Student: Which surface of the target, a bacterial MPN domain-containing protein, does this nanobody cover?

Target: MSKYRKYPLEILKVSESIHGIPMSSPEKVYEYMKTEALADREIFWVLHINNKNKIVKKEMTAMGTVNSCAVVPGIVLRSVVANGVPCIVTVHNHPSGDPAPSQEDRNLWRSLSEGCKLLGITLVDNIIIGTSSYYSETESRERR

Starting nanobody: EVQLVESGGGLVQAGGSLRLSCVASGITVSDNTMAWYRQPPGNERDWVATIARDVLLYADSVKGRFTVSRDNAKNTLYLQMNSLEPEDTATYYCWDRDNDIWGQGTLVTVSS

Folding the sequences together gives this model.
Amino acid sequence: MSKYRKYPLEILKVSESIHGIPMSSPEKVYEYMKTEALADREIFWVLHINNKNKIVKKEMTAMGTVNSCAVVPGIVLRSVVANGVPCIVTVHNHPSGDPAPSQEDRNLWRSLSEGCKLLGITLVDNIIIGTSSYYSETESRERR
Amino acid sequence: EVQLVESGGGLVQAGGSLRLSCVASGITVSDNTMAWYRQPPGNERDWVATIARDVLLYADSVKGRFTVSRDNAKNTLYLQMNSLEPEDTATYYCWDRDNDIWGQGTLVTVSS
């Protein structure tokens, strides 16, 4: 069998129609995503949010090695523009189970925020999921 | 110059209601992601609510009791606080996430 992709894009569209979860709090996002914290490597997801404030697509945009995940902001934002949603939330896990953000995480979030602003996409929140807890940039108590 | 000015704080009895206002200048409230934070006496600043485009987010402690909204004609962000509890006593701050600008805060005291 060929190593090429074997299924058409229509499969991805069917996946979108199943997930109309309300975007109402960082905790709701964590509950939706918490099983993904079990991954043995860092994975980066983008949740696409429609104009009725529902999560309509969960997209894995990067998968790294044990302790790193290289995210390409242009690839993330290209996909969001192509899907035509007004809002996104980003989610990634730390294989350690500790959701505390790194400086690299903060640098990435800054880059994505700048790109979203330029493209008219609202970046609602950036979330890190751990084994039994999460970090939400929205909920952060640090001075801004 | 961007400026946010909160008002509407005061003393209220438990179970009461209060509406906070945050009047903005130098920005357009509807274009930005805006939030309310609060700092209880002697404690850290806590997130309360965010309005990002049409997405409304609430901390669990205020969900169902507080409502964030805005009036674009008045360039004003609101926080409607119902069923107030003594634990809601804090200085409430308006925040413009896009410019990282804070208001000076307005004190809410909820008496039992």

Tutor: It covers the target's M23 to P26 stretch and loop residues P86 and T122 to V124, along with nearby N53, C87 and T138. All structures and outcomes here are computed predictions, not assay results. Mutations always belong to the binder, numbered sequentially along its chain, and their contact partners to the target.

Student: Binder R53 in CDR2 lies against P86 and C87 and hydrogen-bonds to T122 and the P86 and G120 backbones. What does R53->Y do?

Tutor: Predicted binding is much weaker, and no reliable pose emerges. A broad, rigid ring may not fit where flexible arginine does.

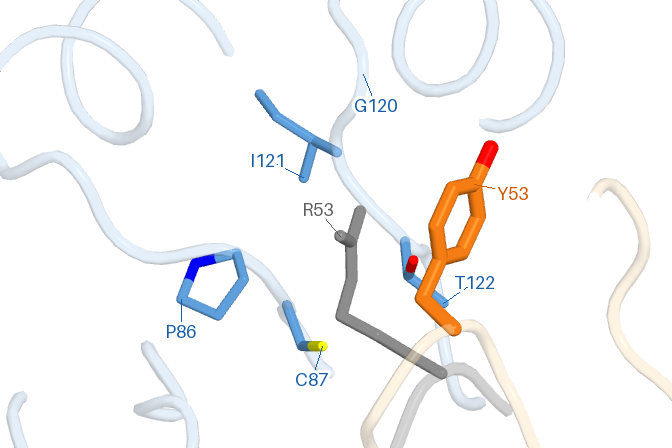
R53->Y is shown with the old side chain gray, the new orange, and target residues including P86, C87 and T122 blue. Only one of the repeated predictions is pictured each time, with dashes for its possible hydrogen bonds; the discussion ignores those that don't recur across predictions.

Student: And D54->S + R97->F? D54's backbone bonds to target N53, while R97 in CDR3 bonds to the L123 and V124 backbones.

Tutor: The pair is predicted to be neutral, so the starting design stays. Serine adds a hydrogen bond to N53, and phenylalanine trades arginine's bonds for packing against L123, D125, E137 and T138. Gains and losses may cancel.

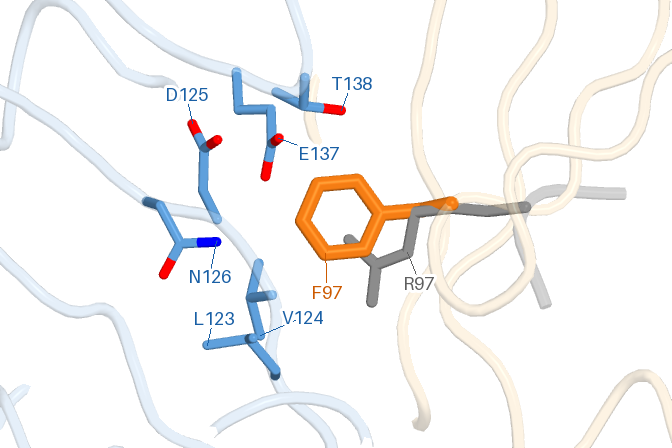
R97->F is shown beside target L123, D125, E137 and T138.

Student: What about T50->S + L57->V? In CDR2, T50 grazes T138, and L57 rests on M23, S24 and V124.

Tutor: This variant ranks far lower and cannot be placed with confidence. Valine may be too short for that patch, though either mutation could be responsible.

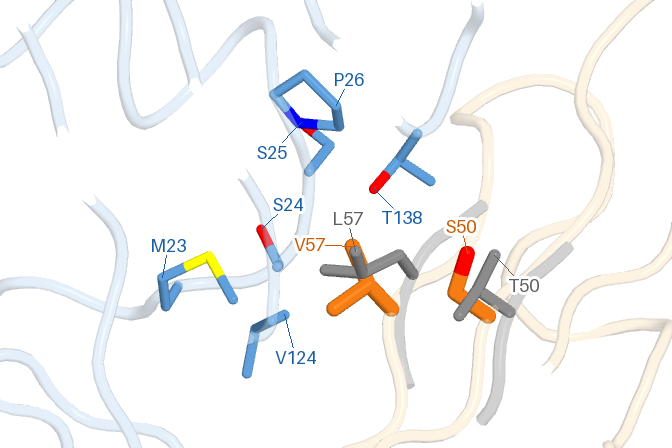
T50->S + L57->V is shown with target M23, S24, V124 and T138.

Student: What if D54->S comes alone, at that backbone contact with target N53?

Tutor: Predicted binding is stronger, and this becomes the current lead. Serine hydrogen-bonds to the N51 backbone, so an uncharged residue may suit this asparagine-rich edge. R97->F probably offsets that benefit in the earlier pair.

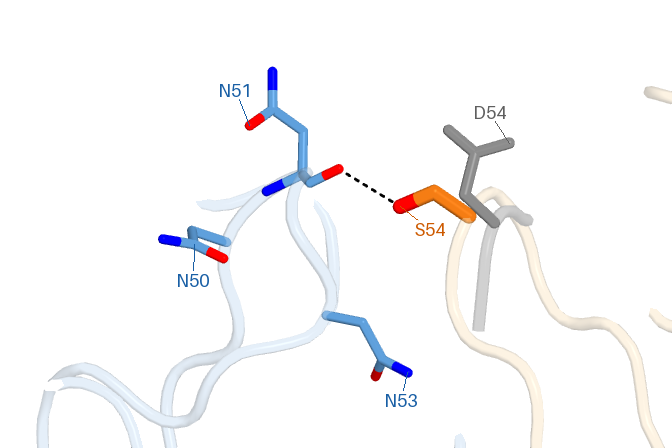
D54->S appears beside target N50, N51 and N53.

Student: From that lead, how does R53->S + L57->S fare? The old residues touch P86, C87, G120 and T122, and M23, S24 and V124, respectively.

Tutor: Predicted binding is sharply reduced, with no trustworthy pose. Two small polar side chains probably leave too much surface uncovered.

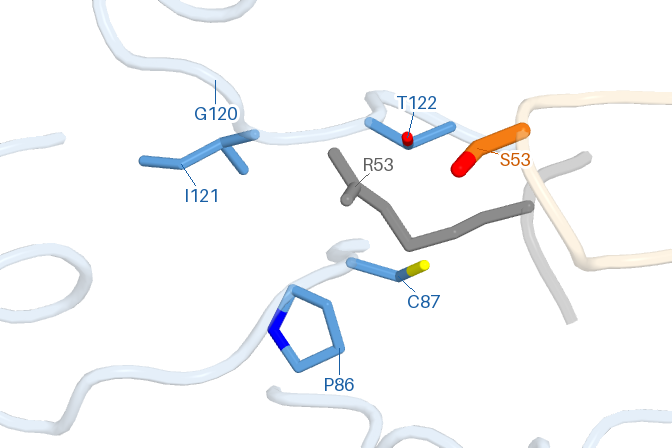
R53->S appears with target P86, C87 and T122.

Student: And T33->S + L57->T? T33 in CDR1 only brushes T122, while L57 covers M23, S24 and V124.

Tutor: It ranks far lower. S33 still brushes T122, but T57 loses V124, as does binder A52. New contacts elsewhere, including a salt bridge from binder R97 to E137, apparently cannot replace that hydrophobic packing.

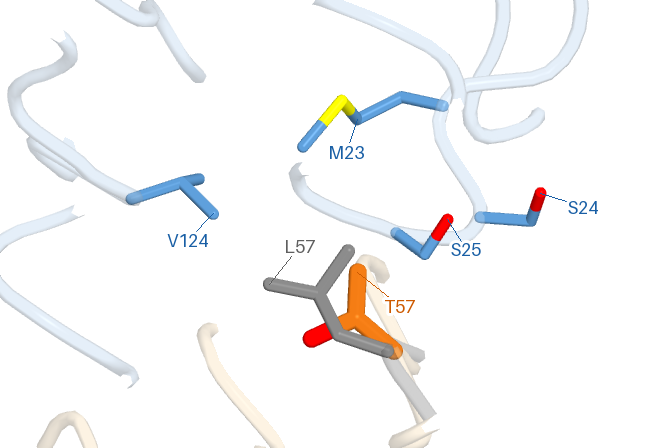
L57->T is drawn with target M23, S24 and V124.

Student: V55->I + L57->T changes the same leucine, plus a CDR2 valine touching target N53, C87 and V124. What happens?

Tutor: The combination is predicted to be strongly deleterious. Isoleucine adds I49 and threonine adds S25, but threonine again misses V124. That recurring loss casts suspicion on L57->T without isolating it.

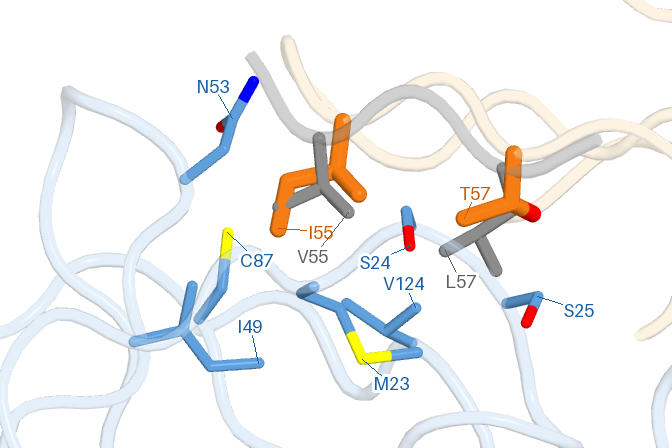
V55->I + L57->T is drawn with target M23, I49, C87 and V124.

Student: What of S54->R + L57->P, replacing the serine bonded to N51 and the leucine on M23, S24 and V124?

Tutor: Predicted binding is much weaker. The pose shifts, leaving proline against target N53 and arginine just skimming T122, while binder W47 loses P26. Proline may distort CDR2.

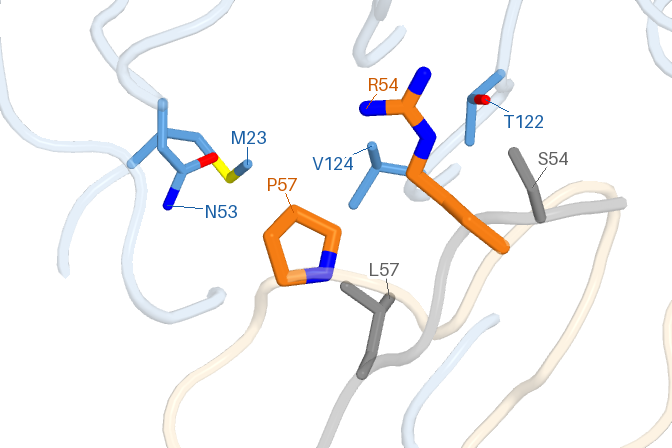
S54->R + L57->P is shown near target M23, N53, T122 and V124, with the old binder laid onto the new pose.

Student: And L57->H alone, on that M23, S24 and V124 patch?

Tutor: It ranks far below the current lead and yields no dependable pose. A polar ring seems a poor substitute for an aliphatic chain beside methionine and valine.

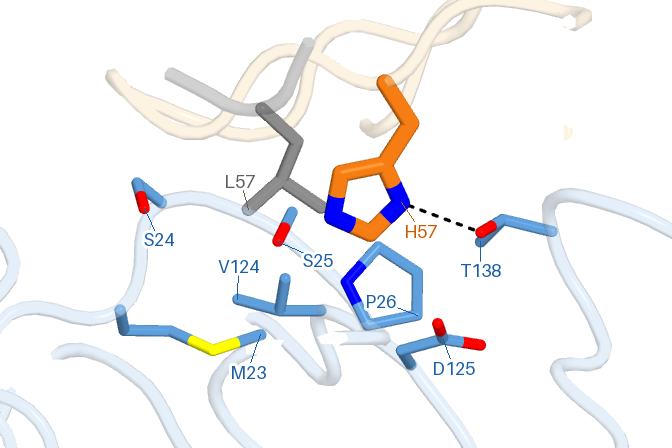
L57->H appears among target M23, S24, V124 and T138.

Student: How about S54->V + L57->M? Again, serine bonds to N51 and leucine covers M23, S24 and V124.

Tutor: Predicted binding is improved, and both mutations enter the current lead. Valine packs against target N51 and N53. Methionine keeps leucine's partners and adds S25 and T138, plausibly because its unbranched chain reaches farther while staying hydrophobic. Neither earns the credit alone.

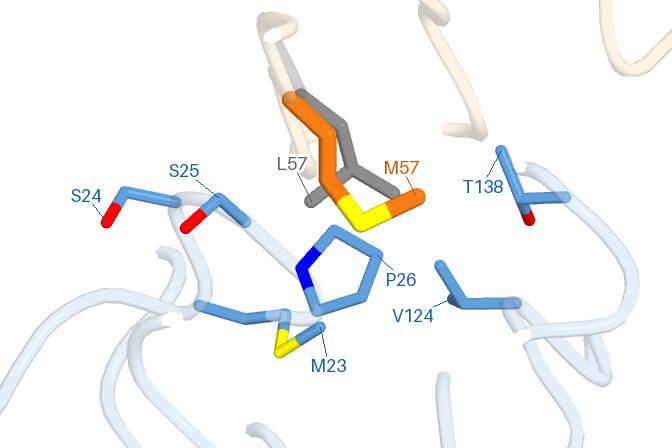
L57->M appears among target M23, S25, V124 and T138.

Student: R53 now touches P86, C87 and T122, with hydrogen bonds to G120 and T122. What does reversing its charge with R53->D do?

Tutor: Predicted binding is essentially unchanged, so the lead keeps arginine. Aspartate retains only the packing against C87 and T122, which suggests that positive charge and long reach are dispensable here.

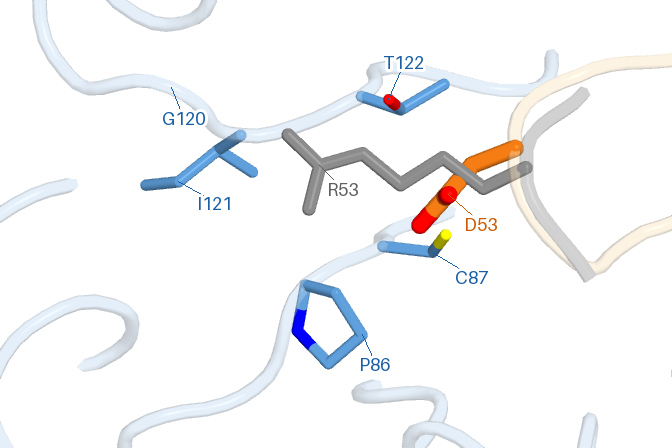
R53->D is shown beside target P86, C87, G120 and T122.

Student: And A52->V + M57->T? A52 in CDR2 lightly contacts C87, T122 and V124, and M57 spans M23 to S25, V124 and T138.

Tutor: Predicted binding is greatly reduced, and the pose is uncertain. Threonine probably sacrifices methionine's reach, and valine may crowd alanine's space.

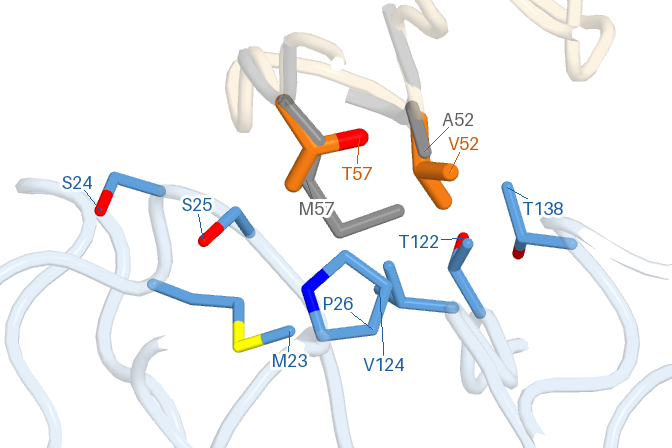
A52->V + M57->T is laid onto the earlier pose near target M23, T122, V124 and T138.

Student: What about V55->W + R97->F? V55 nestles among target M23, I49, N53, C87 and V124, and R97 holds the L123 and V124 backbones.

Tutor: This ranks far lower, without a credible pose. Since R97->F is tolerated in an earlier pair, oversized tryptophan in an enclosed site is the likelier cause.

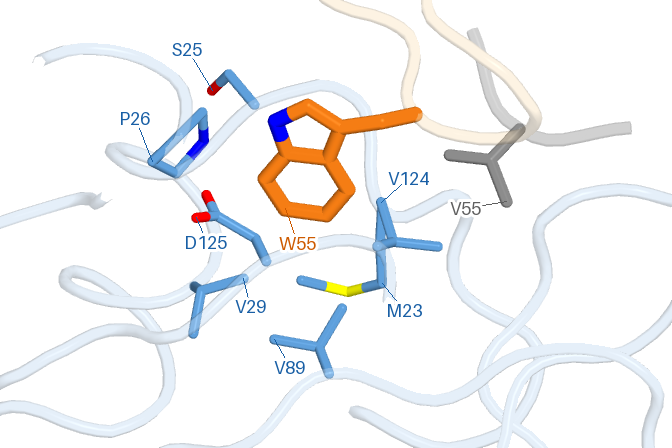
V55->W is drawn with target M23, P26, V89 and V124.

Student: R53->G + V54->G removes the side chain on P86, C87 and T122 and the one on target N51 and N53. What follows?

Tutor: Predicted binding is weaker. G53 hardly reaches T122, and G54 makes a backbone hydrogen bond to target N53. Lost packing and a floppier loop could both contribute.

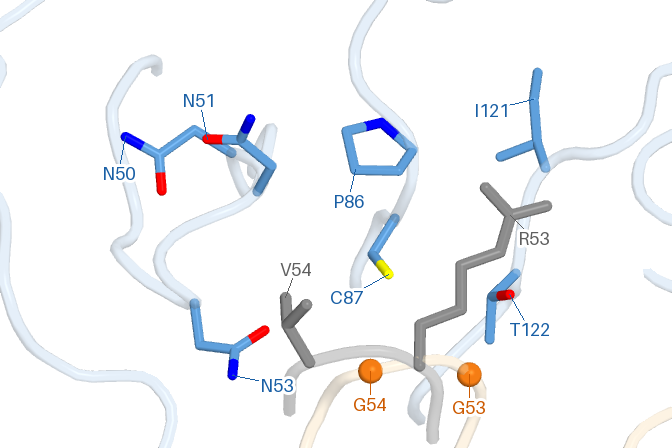
R53->G + V54->G is drawn with target N51, N53, C87 and T122.

Student: And L56->P + R97->E? L56 in CDR2 grazes target M23, S24 and N53, while R97 bonds to L123 and V124.

Tutor: Together they are predicted to be highly deleterious, leaving no reliable placement. Glutamate cannot donate arginine's hydrogen bonds to backbone carbonyls, and proline may strain the loop.

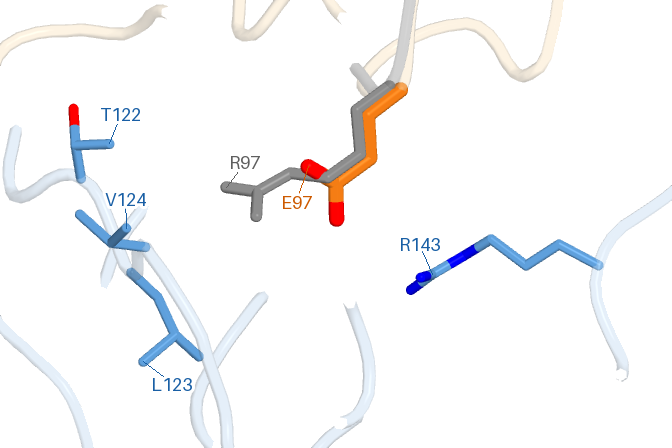
R97->E is laid onto the earlier pose beside target L123, V124 and R143.

Student: How does R53->K + R97->P fare? One arginine contacts P86, C87, G120 and T122, the other L123 and V124.

Tutor: Predicted binding is much weaker. Lysine preserves arginine's contacts, whereas proline makes no lasting contact, so position 97 is the more probable cause.

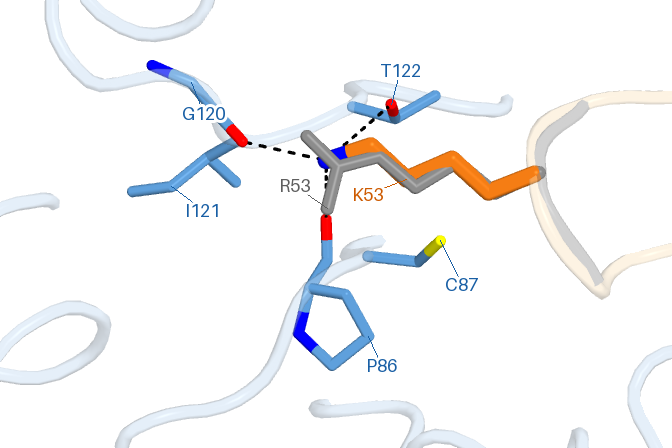
R53->K appears with target P86, C87, G120 and T122.

Student: And V29->I + R53->N? Binder V29 in CDR1 has no stable contact, and R53 touches P86, C87, G120 and T122.

Tutor: This variant ranks higher and becomes the current lead. Asparagine packs against C87 and T122 and keeps the T122 hydrogen bond, while isoleucine still has no stable partner. A compact, neutral residue may suffice at 53, but the contacts don't explain the gain, and neither mutation is isolated.

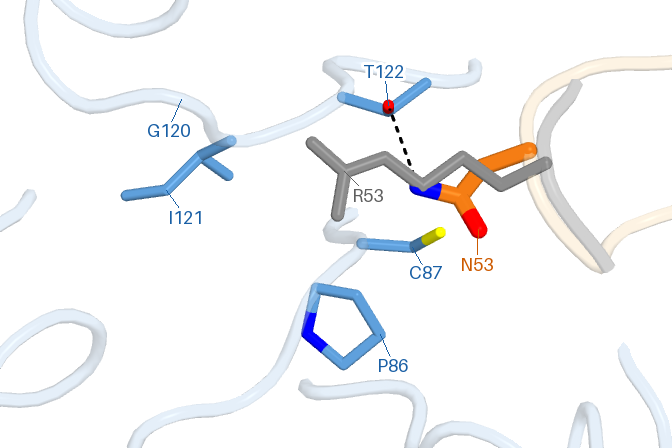
R53->N appears with target P86, C87 and T122.

Student: Which design is best overall, and what does this target want from a binder?

Tutor: That lead, carrying V29->I + R53->N + D54->V + L57->M, has far stronger predicted binding than the start and a confidently modelled interface.

Its sequence: EVQLVESGGGLVQAGGSLRLSCVASGITISDNTMAWYRQPPGNERDWVATIANVVLMYADSVKGRFTVSRDNAKNTLYLQMNSLEPEDTATYYCWDRDNDIWGQGTLVTVSS

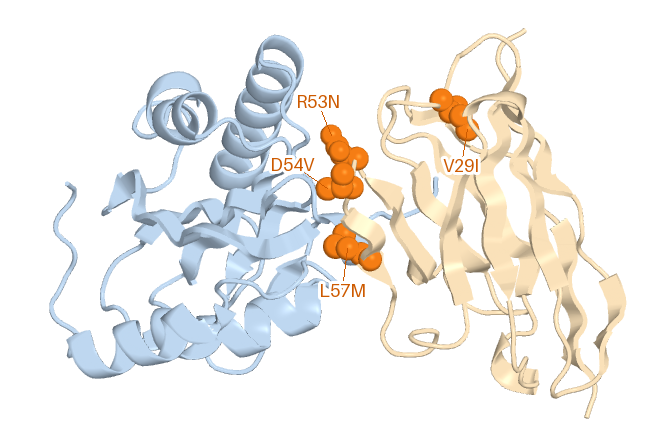
The whole complex shows the target pale blue, the binder pale orange, and side chains that differ from the start as orange spheres.

Tutor: The predictions favor a closely fitting CDR2. Binder position 57 suits a long, flexible hydrophobic chain reaching target M23 and V124, and 55 a compact hydrophobic one. Position 54 suits a small uncharged residue, and 53 a polar side chain that still packs against C87 and T122.

Outside that loop, they favor keeping binder R97 on the L123 and V124 backbones. Binder Y37 bonds to the T138 backbone, W47 rests on P26, T138 and E139, and Y58 pairs backbones with S24, though no variant tests those three.

The predictions argue most directly against tyrosine at 53 and histidine at 57. Paired mutations also caution against short residues at 57, tryptophan at 55, glycines at 53 and 54, glutamate at 97, and proline at 56, 57 or 97.